# A nanobody against a DUF5615 domain protein

The surface this nanobody covers, on a DUF5615 domain-containing protein from Katanobacteria, centers on a helix and the loop leading into it. Glutamates and lysines lie there alongside small hydrophobic patches.

Target sequence: MLKLLLDANISPETARFIRSLNINTKSLIEENLSGITDEEVVALAKKEKQVILTFDFDFGYIYQLKEQDKLGVVVLRIKDQTVESANSHLERFFNYIKQKKLNLSDTMAIIEEDKYRIHQKHK

Starting nanobody: EVQLVESGGGLVQAGGSLRLSCVASGINLGFNAAAWYRQPPGNERDWVATILGEITLYADSVKGRFTVSRDNAKNTLYLQMNSLEPEDTATYYCWDHKTKIWGQGTLVTVSS

All structures and binding changes here are computed predictions, not experimental observations. Residues are numbered sequentially along each chain, without an antibody numbering scheme. Each step mutates the parent sequence, meaning the best binder so far, and is compared with it.

## Step 1: Ala33Ile, Leu52Tyr, Glu54Asn

The binder's Ala33, in CDR1, grazes target Ile36. In CDR2, Leu52 rests on target Leu33, while Glu54 has no stable partner. These mutations yield a binder predicted to grip far less firmly than the parent. No reliable pose emerges, so contacts cannot explain the loss.

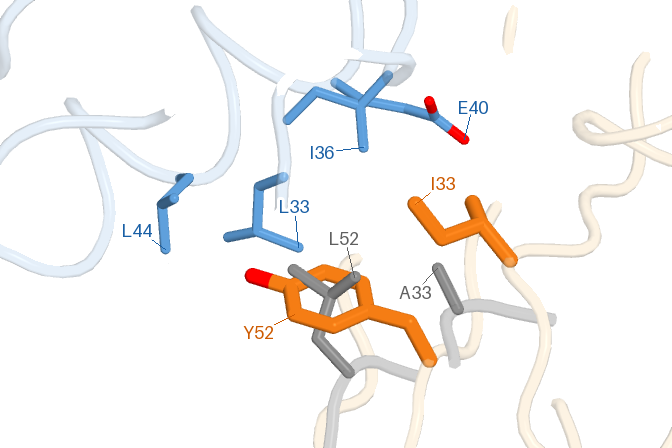
Leu52Tyr and Ala33Ile near target Leu33, Ile36, Glu40 and Leu44, with old side chains gray, new ones orange and target residues blue. The close-ups each come from a single predicted structure, whose polar contacts are dashed; the description keeps to bonds found in a majority of the models.

## Step 2: Leu57Asn, Lys100Thr

The binder's Leu57, in CDR2, lies against target Ala43, Leu44 and Lys47; Lys100, in CDR3, makes no lasting contact. The variant's predicted grip is much looser, and its placement uncertain. A polar amide probably suits this greasy patch poorly.

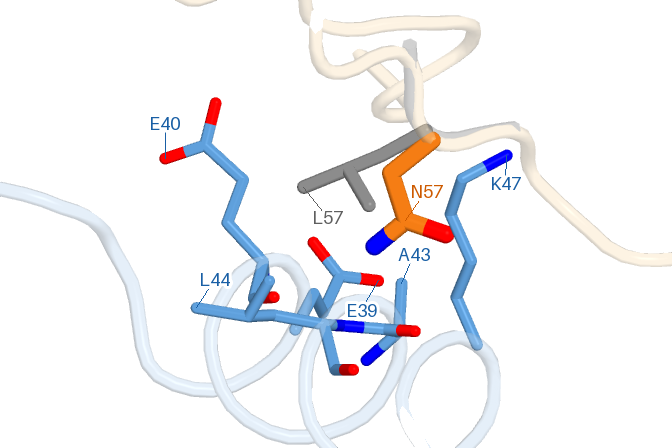
Leu57Asn overlaid on the parent pose, near target Ala43, Leu44 and Lys47.

## Step 3: Leu29Val, Thr56Ile

The binder's Leu29, in CDR1, has no regular target contact, while Thr56, in CDR2, forms a backbone hydrogen bond with target Lys47. Computed binding is weaker than the parent's, with no clear pose. Isoleucine retains the backbone groups, so the cause is not obvious.

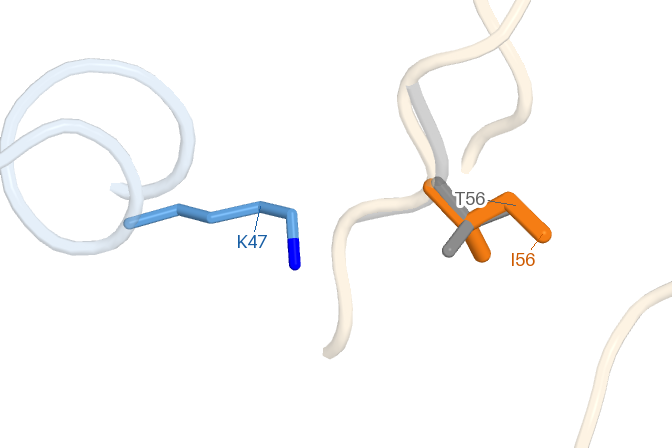
Thr56Ile beside target Lys47.

## Step 4: Thr56Gln, Leu57Ile, His97Thr

Binder residues Thr56 and Leu57 meet the target helix, and His97, in CDR3, touches target Ile36 and hydrogen-bonds to Glu40. Carrying these mutations, the binder is expected to attach far less firmly. Its pose is unresolved; threonine may be too short to replace histidine, but three contacts change together.

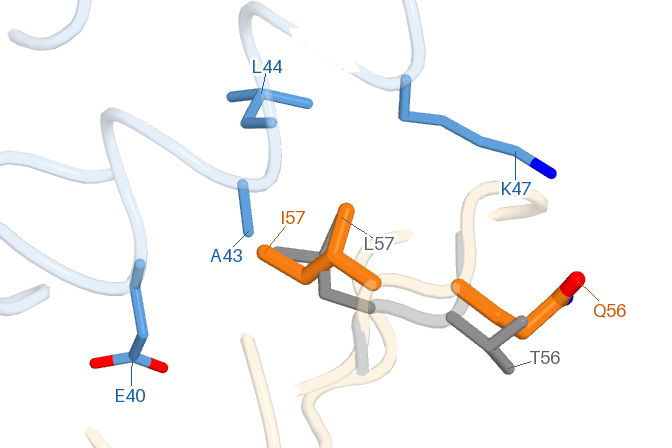
Leu57Ile and Thr56Gln near target Glu40, Ala43, Leu44 and Lys47.

## Step 5: Ile55Trp, Thr56Ile

In the binder's CDR2, Ile55 leans on target Leu44 and Lys47, next to Thr56 and its backbone bond. The pair greatly weakens predicted binding and leaves no dependable pose. Tryptophan's bulk might crowd the helix.

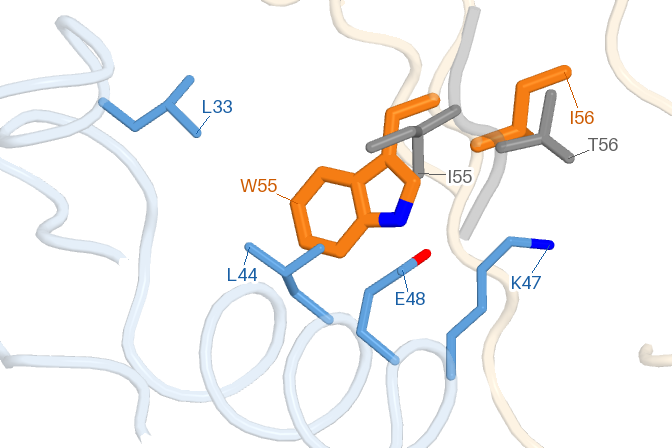
Ile55Trp and Thr56Ile overlaid on the parent pose, near target Leu44, Lys47 and Glu48.

## Step 6: Leu52Ile, Ile55Ala, Lys100Leu

The binder's Leu52 and Ile55 cover target Leu33 and Leu44 respectively; Lys100 has no steady partner. In the prediction, the change seems to hurt badly, and the binder finds no settled position. Reshaping one hydrophobic contact while shrinking another may sacrifice too much packing.

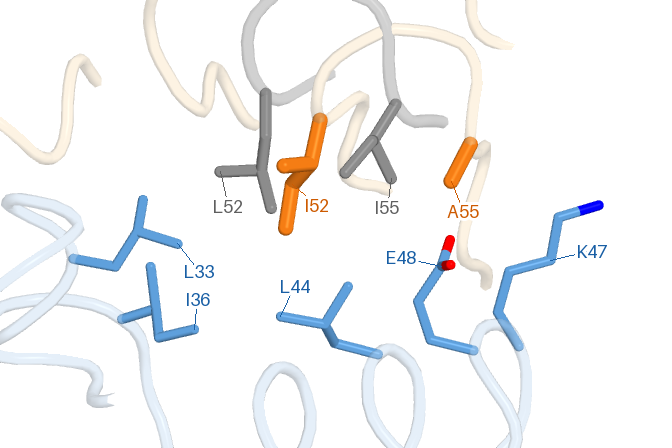
Ile55Ala and Leu52Ile near target Leu33, Ile36, Leu44 and Lys47.

## Step 7: Thr50Val, Leu57Val, Lys100Pro

The binder's Thr50, in CDR2, hydrogen-bonds to target Glu40, Leu57 sits on the helix, and Lys100 stays clear. The trio yields a binder modelled to hold much less firmly, with no trustworthy pose. Valine lacks threonine's hydroxyl and leucine's reach, while proline constrains the backbone; any of these could matter.

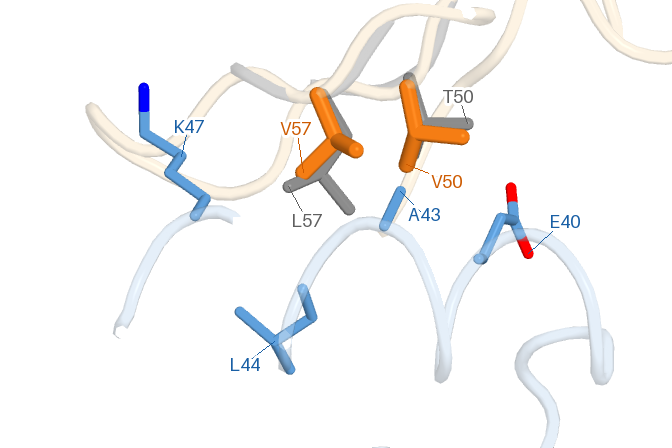
Leu57Val and Thr50Val overlaid on the parent pose, near target Glu40, Ala43 and Leu44.

## Step 8: Thr50Val, Leu52Ile, Leu57Met

These three binder positions contact target Glu40, Leu33 and the Ala43–Leu44 patch, respectively. The variant's computed grip is far looser, and its docking uncertain. Both leucine replacements remain hydrophobic, which casts suspicion on the missing hydroxyl, though shape may count too.

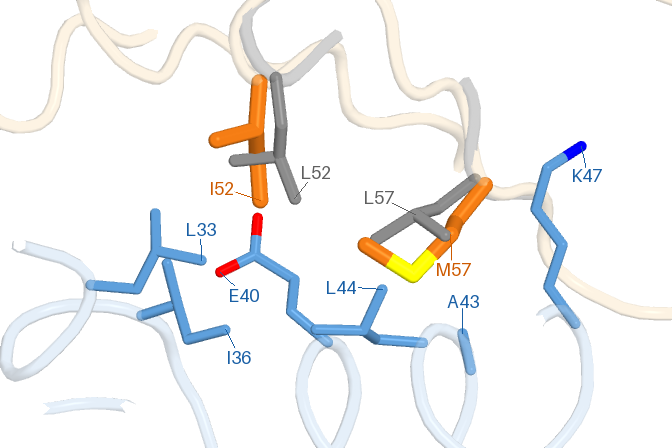
Leu57Met and Leu52Ile overlaid on the parent pose, near target Leu33, Ala43 and Leu44.

## Step 9: Ala33Val, Leu52Lys

The binder's Ala33 brushes target Ile36, and Leu52 meets target Leu33. Predicted binding is much weaker than the parent's, without a convincing pose. Lysine's charge is plausibly unwelcome against a hydrophobic side chain.

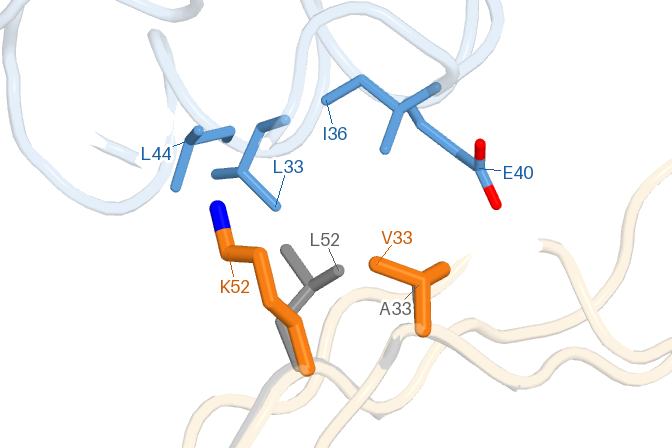
Leu52Lys and Ala33Val overlaid on the parent pose, near target Leu33 and Ile36.

## Step 10: Thr50His, Leu52Met

The binder's Thr50 bonds to target Glu40, while Leu52 covers target Leu33. With both replaced, the binder is expected to attach far less firmly, and cannot be placed reliably. Histidine can donate a hydrogen bond, but its ring may not fit where threonine does.

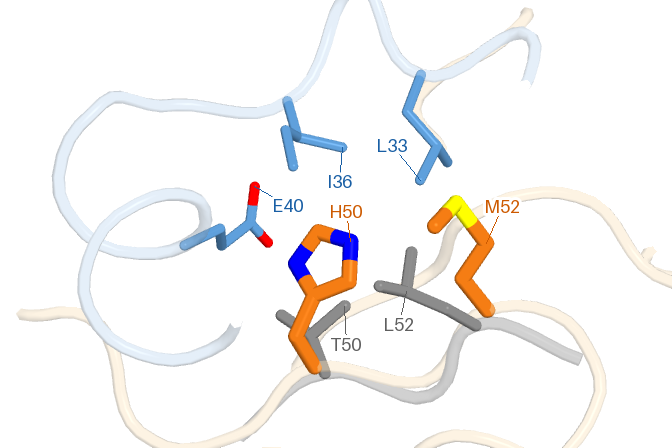
Thr50His and Leu52Met overlaid on the parent pose, near target Leu33, Ile36 and Glu40.

## Step 11: Leu52Tyr, Glu54Asn, Thr56Glu

In the binder, Leu52 touches target Leu33, Glu54 lacks a partner, and Thr56 makes its backbone bond with target Lys47. Together the mutations strengthen predicted binding, and this variant becomes the parent.

Tyr52 keeps the packing on target Leu33 and adds a hydrogen bond to the backbone of target Glu31, so a ring with a polar tip seems to suit this spot. Asn54 finds no partner, and Glu56 only skims target Lys47. Step 1 also contains Tyr52 and Asn54, so their value apparently depends on the accompanying mutations.

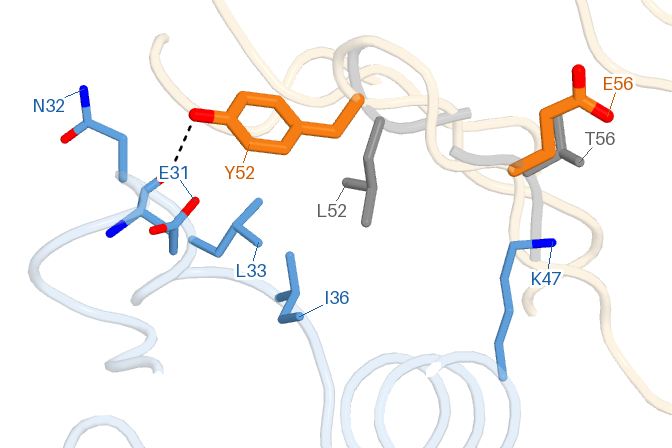
Leu52Tyr and Thr56Glu near target Glu31, Asn32, Leu33 and Lys47.

## Step 12: Ala34Met, Thr99Asn

Neither the binder's Ala34, in CDR1, nor Thr99, in CDR3, steadily touches the target. The change seems to help predicted binding, and both mutations join the parent.

The new residues make no lasting contacts either. Elsewhere, binder Trp47 loses a hydrogen bond to target Glu40, and Ile55 stops packing against target Lys47. The contacts do not explain the gain; an effect on the nanobody's own shape is possible.

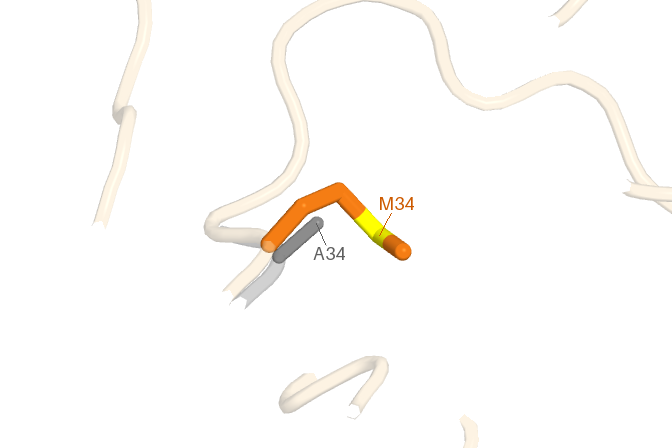
Ala34Met, with no target residue close enough to draw.

## Step 13: Glu56Arg, Leu57Tyr

The binder's Glu56 grazes target Lys47, and Leu57 nestles against target Ala43, Leu44 and Lys47. Swapping them yields a binder predicted to grip far less firmly, with no credible pose. Arginine could repel the lysine, or tyrosine could overfill leucine's place.

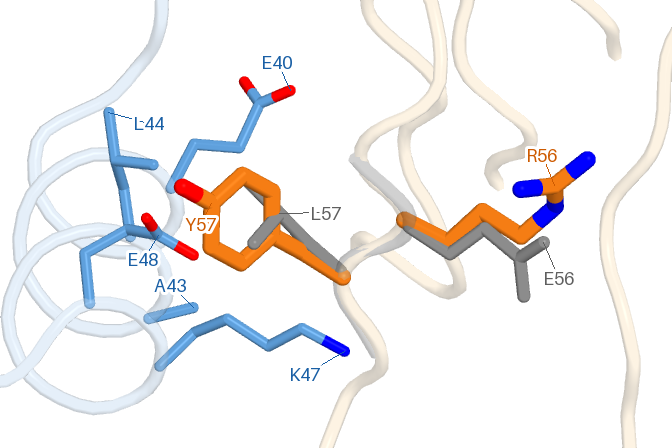
Leu57Tyr and Glu56Arg overlaid on the parent pose, near target Ala43, Leu44, Lys47 and Glu48.

## Step 14: Ala33Ile, Lys98Asn

The binder's Ala33 now just reaches target Leu33; Lys98, in CDR3, has no stable contact. The variant's predicted grip is tighter, and it becomes the parent.

Binder Ile33 packs against target Leu33 and Ile36, probably filling space that alanine leaves empty, while Asn98 makes no steady contact. Binder Trp47 regains its hydrogen bond to target Glu40, and Leu57 now touches that glutamate too. In exchange, Tyr52 loses its bonds to target Glu31, and Ile55 leaves target Leu44. Ala33Ile also appears in step 1, again suggesting that context matters.

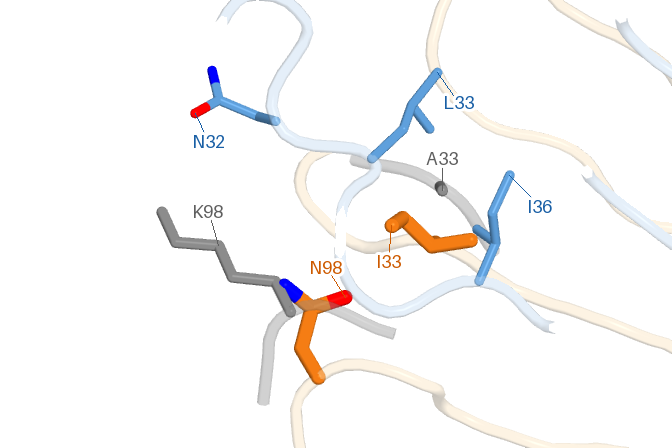
Ala33Ile and Lys98Asn, with target Asn32, Leu33 and Ile36.

## Step 15: Thr50Ile, Tyr52Met

The binder's Thr50 hydrogen-bonds to target Glu40, and Tyr52 lies against target Asn32 and Leu33. Computed binding falls far below the parent's, and the pose is undetermined. Losing the hydroxyl at 50, the ring at 52, or both could be responsible.

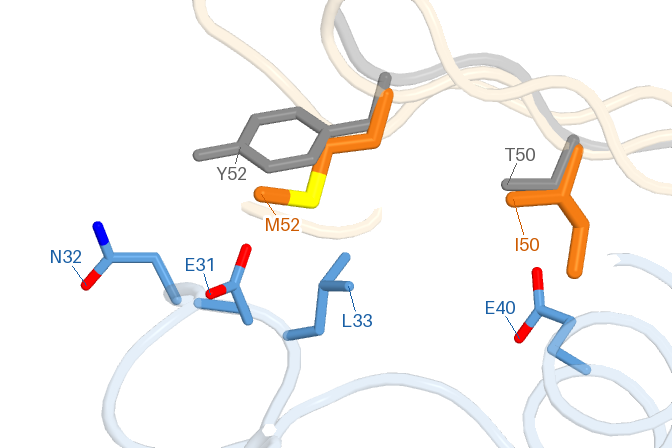
Tyr52Met and Thr50Ile overlaid on the parent pose, near target Asn32, Leu33 and Glu40.

## Step 16: Ala35Leu, Thr50Ser

The binder's Ala35, in CDR1, lightly touches target Glu40, the partner of Thr50. Carrying these mutations, the binder is expected to attach much less firmly, with no well-defined pose. Serine keeps a hydroxyl, so threonine's methyl group may matter, or leucine may crowd the glutamate.

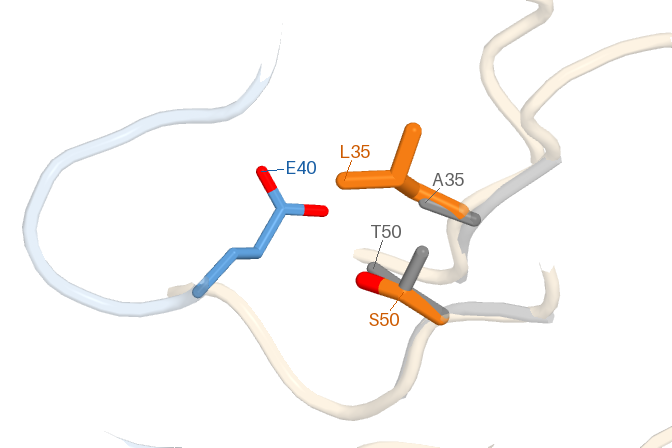
Thr50Ser and Ala35Leu overlaid on the parent pose, near target Glu40.

## The final design

The best design comes from step 14 and carries Ala33Ile, Ala34Met, Leu52Tyr, Glu54Asn, Thr56Glu, Lys98Asn and Thr99Asn. Its interface is confidently modelled, and its predicted binding is far stronger than the starting nanobody's.

Final sequence: EVQLVESGGGLVQAGGSLRLSCVASGINLGFNIMAWYRQPPGNERDWVATIYGNIELYADSVKGRFTVSRDNAKNTLYLQMNSLEPEDTATYYCWDHNNKIWGQGTLVTVSS

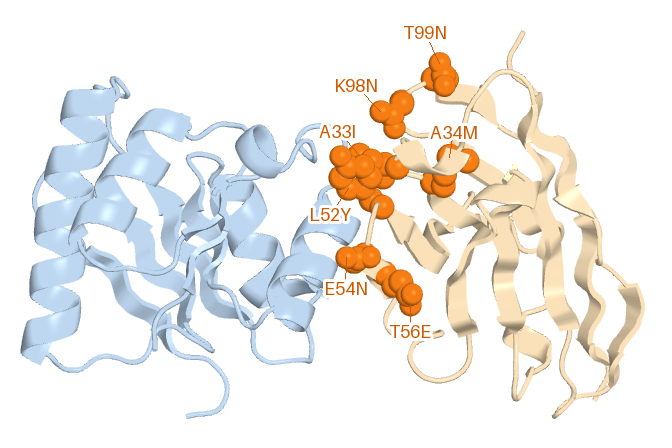
The final complex, with the target pale blue, the binder pale orange and side chains that differ from the start as orange spheres.

## What this target wants from a binder

The predictions favor surrounding target Glu40 with hydrogen-bond donors: binder Trp47, Thr50 and His97. Framework Trp47 also packs against target Glu39 and Ala43. Framework Asp60 forms a salt bridge with target Lys46, although it sits near the like-charged target Glu67 and Asp69. Neither framework position is varied here.

On either side, the predictions favor well-fitted packing. Binder Leu57 covers target Ala43 and Leu44, Ile33 meets target Leu33 and Ile36, and aromatic Tyr52 lies on target Asn32 and Leu33.

They argue against replacing binder Thr50 or Leu57, even conservatively, since every variant that does so fares far worse. Positive charge at binder position 52 or 56 and bulk at 35 or 55 also look risky. Every step combines mutations, however, so these preferences remain inferences about individual residues.